# A nanobody against translation initiation factor 1A

Target, translation initiation factor 1A: MINKNKKKQNNPDNEEEQITEARVRFPKKGELFGIIESRLGCGRMNVICSDGKTRIGRVPGKFKRRLWLREADVVIIKKWEFQGDKKGDVLYKYRKSQIGFLKKKNYLKSLNL

Starting nanobody: QVQLVESGGGLVQAGGSLRLSCAASESISDIFAIGWFRQAPGPEREFVATIIIFFGVPYYRNSVKGRFTISRDNAKNTVYLQMNNMKPEDTAVYYCAAPNLKPTPRRRLRWYWGQGTQVTVSS

Here is the predicted structure of the unmutated complex.
């Protein structure tokens, strides 16, 4: 395992913000925000999703070593092609610092109306 | 724990507009999401719209997309649902709801619900 994200040391306004924004993943088509409601065992969990549905979420095997999920974690879940209203794959977990950063940016944006 | 109070319901003619408000007892900037749900005569409450407060990203039920707009005002701790081009099938009790984000070692995350506000669309 080589590289961490030692990309730039300079803090230029646009490059740093673009890098920071590029590091914050947003749901793609077929994906939703979710919150982990509870763990069900065997790598399954209930996920409250941003479309108002609760799904059984799984972490795909190739991500299991990277995704350690707890209740109240904010995640990205990808709906399954079949039974997508009931099941999905959890692909990403937001760190608390990422949530804090986005709340700050959105707060400033809300003040500008 | 957050308390939610809906207002702005009422009677409106088809094609008309109405704006619902959901006032939160706590700063909404600390709430993951606030959503609107509705219950028509019948057994089930259906999803209408959600805004992910952290990201400012809205989600809509397909049947209201383009007609309804969810928005927020963090300074007023309020989320709005602007309902335009209303139809008789939009008649329902509208509820706002938010998931409980605060850690509770023994409790599952649940949606906290307001008391509801009646919206009636006459033809």
């Amino acid at each position: 395992m080589i590289n961490k994200n030692k990309k730039k040391q300079n803090n230029p306004d646009n490059e740093e913000e673009q890098i920071t924004e590029a590091r914050v993943r947003f749901p793609k088509k077929g994906e939703l925000f979710g919150i982990i409601e509870s763990r069900l065992g065997c790598g399954r969990m209930n996920v409250i999703c941003s479309d108002g549905k609760t799904r059984i979420g799984r972490v795909p095997g190739k991500f299991k070593r990277r995704l350690w999920l707890r209740e109240a974690d904010v995640v990205i879940i990808k709906k399954w092609e079949f039974q997508g209203d009931k099941k999905g794959d959890v692909l990403y977990k937001y760190r608390k610092s990422q949530i804090g950063f986005l709340k700050k940016k959105n707060y400033l944006k809300s003040l500008n109306l | 724990q957050v308390q939610l109070v809906e207002s702005g319901g009422g009677l409106v003619q088809a094609g008309g507009s109405l704006r619902l408000s959901c006032a939160a007892s706590e700063s909404i900037s600390d709430i993951f999401a606030i959503g609107w749900f509705r219950q028509a005569p019948g057994p089930e409450r259906e999803f209408v719209a959600t805004i992910i407060i952290f990201f400012g990203v809205p989600y809509y039920r397909n049947s209201v997309k383009g007609r309804f707009t969810i928005s927020r005002d963090n300074a007023k701790n309020t989320v709005y649902l602007q309902m335009n081009n209303m139809k008789p099938e939009d008649t329902a009790v509208y509820y706002c709801a938010a998931p409980n984000l605060k850690p509770t070692p023994r409790r599952r995350l649940r949606w906290y619900w307001g008391q509801g506000t009646q919206v009636t669309v006459s033809s």

The site spans a strand surface around target F33 and I35, a neighboring helical stretch that includes I99, L102, K103 and N106, and a patch from I48 to G52. All three of the binder's CDR loops reach it, along with some framework residues. Numbering is sequential along each chain and follows no antibody scheme.

Every structure and outcome here is a computed prediction, untested by experiment. Each trial applies one or more swaps to the working design, the best so far, and is compared with it.

## The CDR loops around target F33 and I35

Trial 1 is F55->Y in CDR2, where the phenylalanine rests against target F26, F33, Y94 and L102. The variant scores below the working design, and the model cannot place it reliably. Tyrosine adds only a hydroxyl, so this largely nonpolar spot may lack room or a hydrogen-bond partner for it.

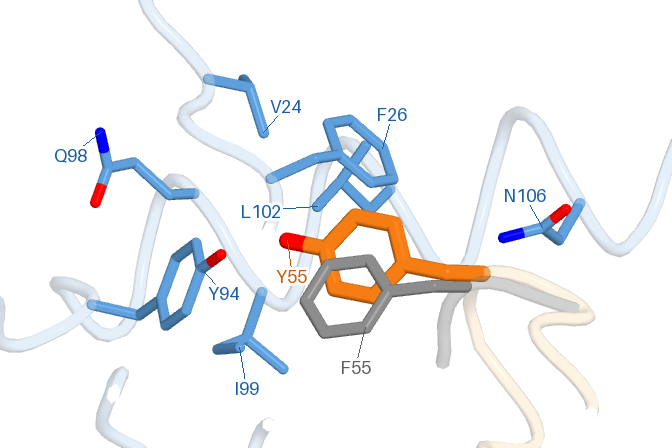
F55->Y laid onto the earlier pose near target F26, Y94 and L102, with the old side chain gray, the new one orange and target residues blue. Here and below, any dashes link polar atoms that lie close in one sampled model; the discussion ignores those that don't recur across predictions.

Trial 2 combines D30->S + R108->Y. In CDR1, D30 forms a salt bridge with target K103, while R108 in CDR3 only grazes target E37 and S38. The pair scores below the working design, with an uncertain pose. Each swap removes a charge near an opposite one on the target, and either could be responsible.

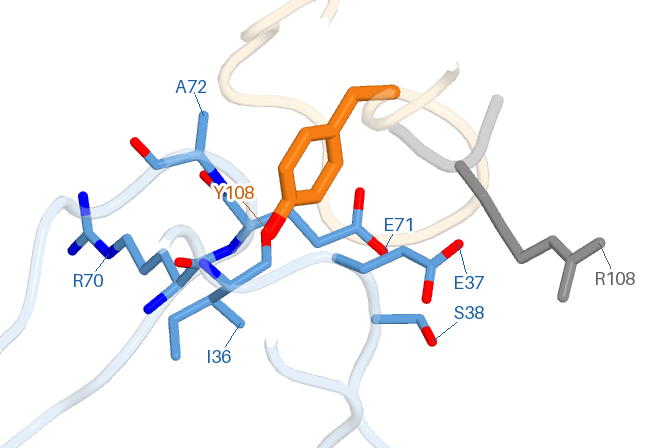
R108->Y on the earlier pose, near target E37, S38 and E71.

Trial 3 makes F32->Y in CDR1, whose ring lies across target F33, G34, I35 and V74. The score falls below that of the working design, and no dependable binding mode emerges. A ring lying this close to a nonpolar strand surface probably leaves a hydroxyl poorly accommodated.

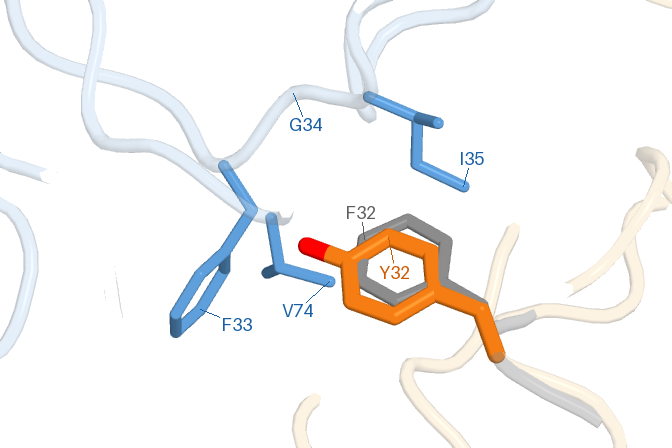
F32->Y on the earlier pose, beside target F33, G34, I35 and V74.

Trial 4 is I52->K + L101->Y. I52 in CDR2 contacts target F33 and S50, and L101 in CDR3 leans on target I35. This variant scores below the working design and has no trustworthy pose. Burying a lysine charge against F33 is a plausible cost, though the bulkier tyrosine could also contribute.

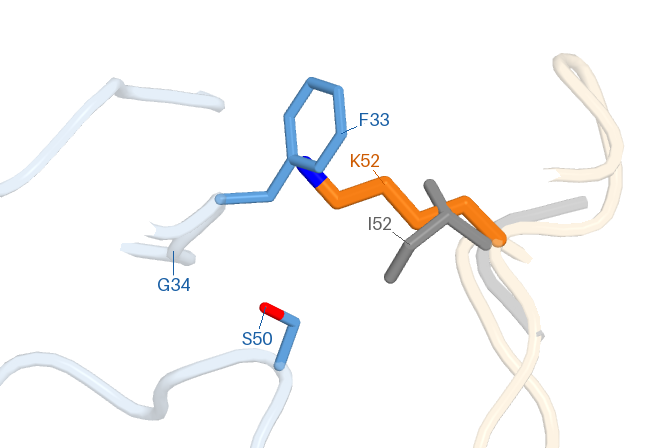
I52->K on the earlier pose, next to target F33, G34 and S50.

Trial 5 pairs F55->A + L109->T. F55 sits among target F26, F33, Y94 and L102, and L109 in CDR3 touches target I35 and A72. The result scores far above the working design and replaces it, so both swaps carry forward.

A55 keeps contact with F33, and its backbone hydrogen-bonds to target N106, while T109 makes no consistent contact. Binder F54 now also reaches F33 and L102, and binder V57 reaches F26, although framework R72 loses its hold on N106. Removing the large ring may let the rest of CDR2 settle closer, which would also fit the trouble with tyrosine here. Neither swap is tested alone, so the credit cannot be divided.

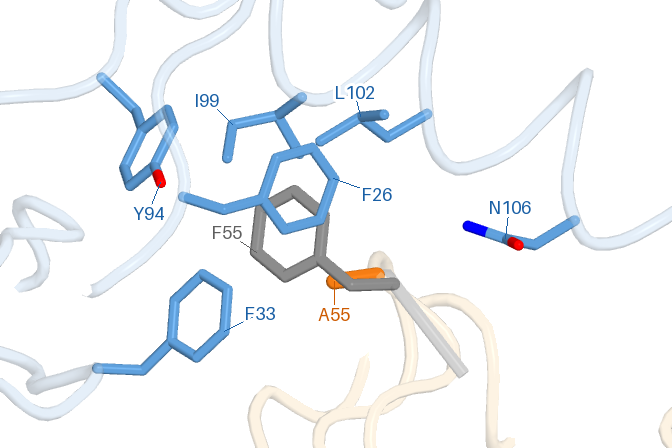
F55->A among target F26, F33, Y94, L102 and N106.

## The rim at target E37 and N106

Trial 6 is R110->G in CDR3. In the working design, this arginine lies against target E37 and T54 and forms a salt bridge with E37. Glycine scores far below it, and the model no longer settles on a pose. Losing the charge pair may matter, as may the extra flexibility that glycine gives the loop.

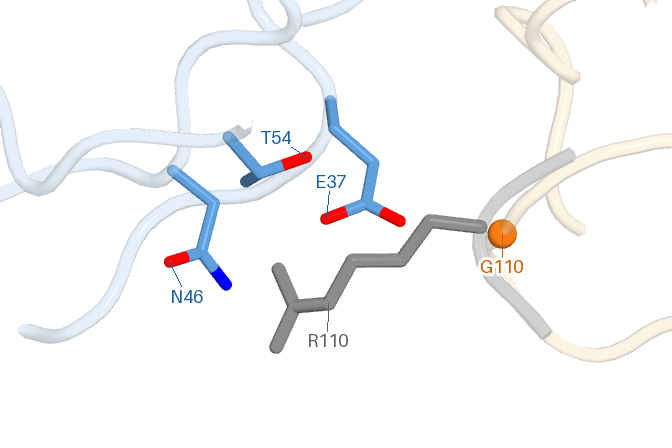
R110->G on the earlier pose, near target E37, N46 and T54.

In trial 7, G56->E changes a CDR2 glycine that just brushes target N106. The variant lands far below the working design. E56 does rest against N106, but over in CDR3, L101 loses target I35, P103 loses target E37, and the R110 salt bridge breaks. A side chain here may strain the CDR2 turn or tilt the binder, gaining a local contact at the expense of distant ones.

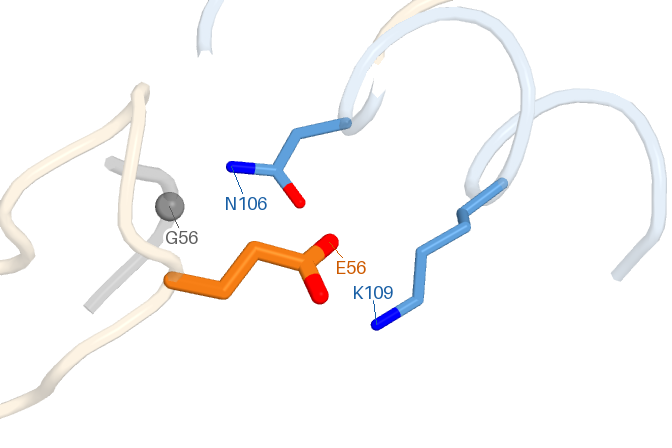
G56->E beside target N106 and K109.

Trial 8 tests S29->Y in CDR1, where the serine takes part in a backbone hydrogen bond with target K103. It scores far below the working design, and its placement is unreliable. A backbone bond depends on the loop's position, which a large ring beside the helix could disturb.

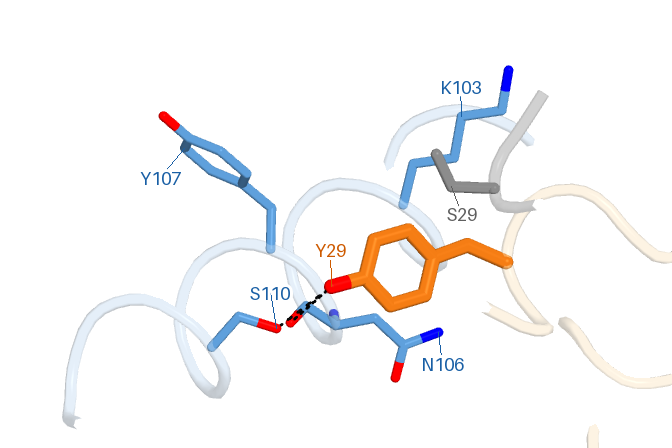
S29->Y near target K103, N106, Y107 and S110.

## CDR2 between strand and helix

Trial 9 is F54->L. This CDR2 ring nestles among target F33, V74, I99, L102 and K103, with backbone hydrogen bonds to K103 and N106. Leucine scores far below the working design, leaving the pose in doubt. Being nonpolar is apparently not enough, as the pocket seems to need the size and flat shape of the ring.

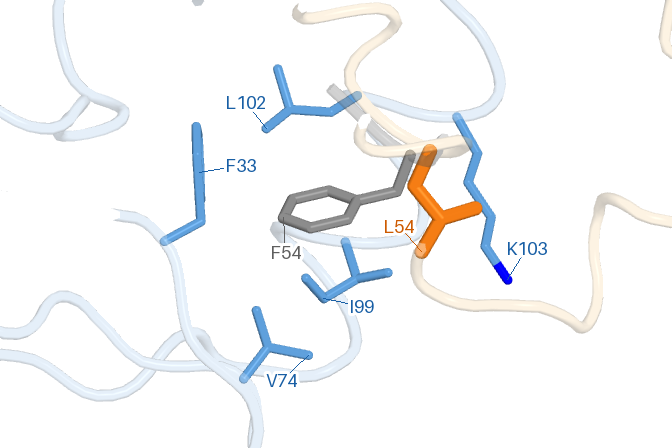
F54->L on the earlier pose, among target F33, V74, I99, L102 and K103.

Trial 10 is T50->S + F54->L. Binder T50 in CDR2 hydrogen-bonds to the backbone of target S50, and F54 fills the pocket between strand and helix. Together they score far below the working design, with no reliable pose. F54->L does this alone, so the trial shows only that serine does not rescue it.

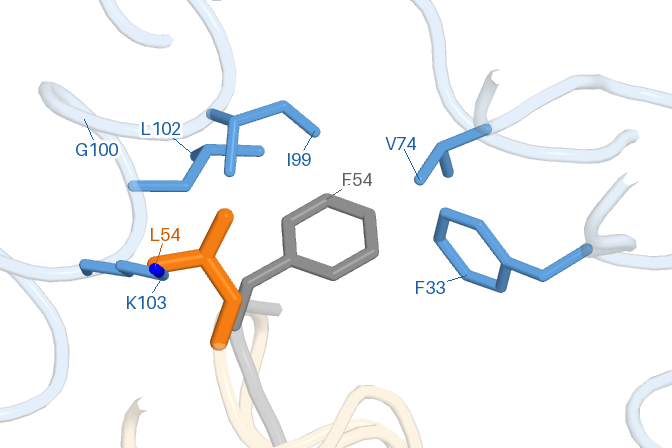
F54->L on the earlier pose, near target F33, V74 and I99 through K103.

Trial 11 makes I52->V + V57->T, both in CDR2. I52 touches target F33 and S50, and V57 touches target F26 and F33. The score drops far below that of the working design, and the model is unsure where the binder sits. One swap shortens a side chain and the other adds polarity, so either could loosen the nonpolar cover over F33.

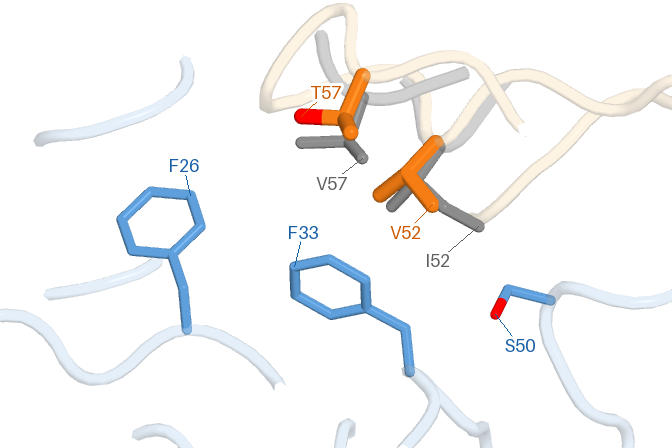
I52->V + V57->T on the earlier pose, around target F26, F33 and S50.

Trial 12 joins D30->E + F54->E. D30 pairs with the charge of target K103, and F54 occupies the pocket beside it. This combination scores far below the working design and yields no credible pose. Glutamate at 30 keeps the negative charge, so the likelier cause is replacing the pocket's ring with a carboxylate, though the swaps are not separated.

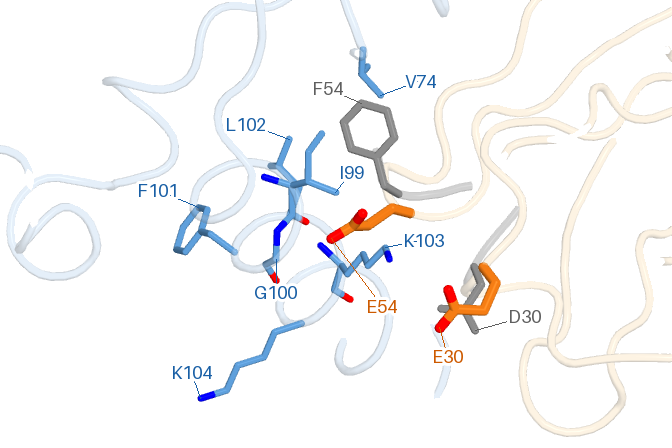
D30->E + F54->E on the earlier pose, near target V74, I99, L102 and K103.

## CDR1 at target K103 and CDR3 at target I48

Trial 13 is S29->D + P99->A. S29 has its backbone hydrogen bond with target K103, and P99 in CDR3 rests on target I48. The variant comes in far below the working design, without a dependable pose. Aspartate may unsettle CDR1, or alanine may cover too little of I48.

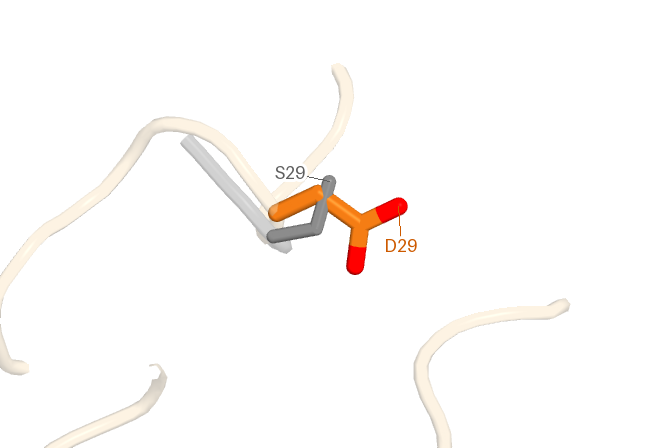
S29->D on the earlier pose, with no target residue close enough to be drawn.

Trial 14 applies S29->G + D30->L to the CDR1 residues that hold target K103 by a hydrogen bond and a salt bridge. It scores far below the working design. G29 only skims K103, L30 finds no stable partner, and the pose shifts, with binder P103 and R110 losing contact with target E37. Giving up both polar links may let the whole binder slip.

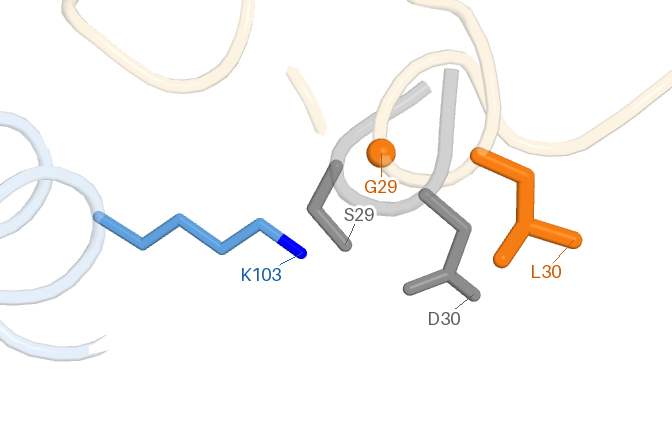
S29->G + D30->L beside target K103.

Trial 15 is P99->V, at the CDR3 proline that touches target I48. Valine scores above the working design and is carried forward.

V99 still contacts I48, but the loop's other contacts change. Binder P103 moves from target E37 to E71 and A72, R108 gains a salt bridge with E71, and L101 leaves target I35. The salt bridge between binder D30 and target K103 also goes, so it is evidently dispensable in this arrangement. Valine may release proline's backbone constraint while keeping enough nonpolar bulk for I48.

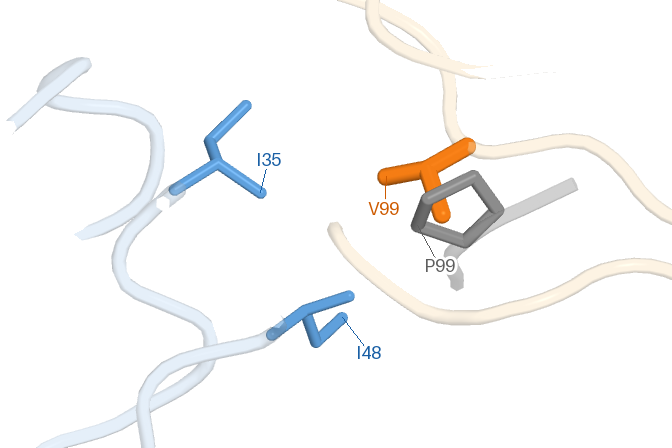
P99->V next to target I35 and I48.

Trial 16 combines V57->T + N100->Y. V57 lies against target F26 and F33, while N100 in CDR3 is only marginally in contact with target I35. The variant scores about level with the working design, and neither swap is kept. T57 loses F26 and just grazes F33, and Y100 stays marginal at I35. The contacts do not explain why the lost packing costs so little. Unless Y100 compensates, threonine is tolerable at 57, which points to I52->V as the likelier problem in trial 11.

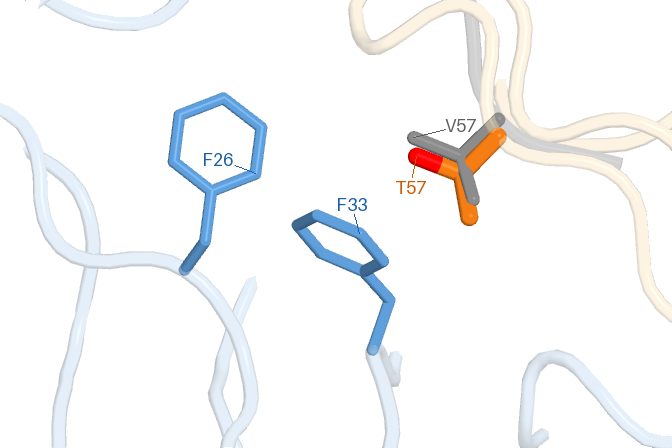
V57->T beside target F26 and F33.

## The assembled interface

The best design comes from trial 15 and carries F55->A + P99->V + L109->T. It scores far above the start, and its interface is predicted with confidence. In this model, T109 lies against target I35, E37 and E71 and hydrogen-bonds to E71.

Final nanobody: QVQLVESGGGLVQAGGSLRLSCAASESISDIFAIGWFRQAPGPEREFVATIIIFAGVPYYRNSVKGRFTISRDNAKNTVYLQMNNMKPEDTAVYYCAAVNLKPTPRRRTRWYWGQGTQVTVSS

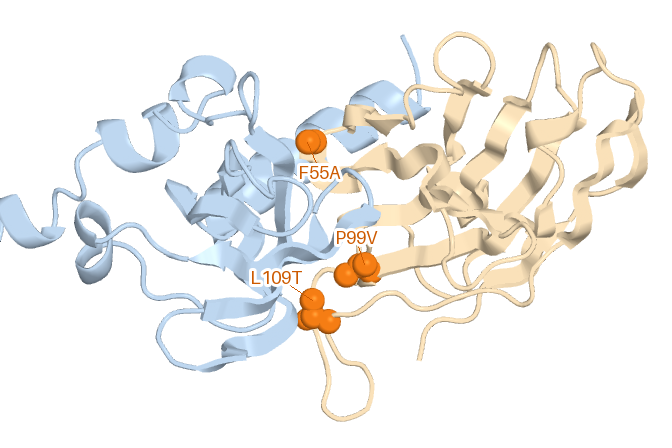
The whole final complex, with the target pale blue, the binder pale orange and the side chains that differ from the start as orange spheres.

## What this target wants from a binder

The predictions favor a close nonpolar fit around target F33. Binder F54 is the clearest anchor, with an aromatic ring wedged between that strand and the helix at I99, L102 and K103. Phenylalanine also suits binder position 32, and isoleucine appears to suit 52. Small residues are favored at the CDR2 turn, with glycine at 56 and alanine at 55, the latter tested only together with T109.

In CDR3, the models prefer valine at 99 against target I48, with polar or positive side chains such as T109 and R108 facing the acidic E37 and E71. Arginine at 110 is worth keeping, although it is not among the final design's main contacts. In CDR1, serine at 29 maintains the backbone link to target K103.

The predictions argue against tyrosine at 29, 32 or 55, leucine in place of F54, glutamate at 56 and glycine at 110. Charges at the nonpolar positions 52 and 54 also look unfavorable, though they appear only in paired swaps.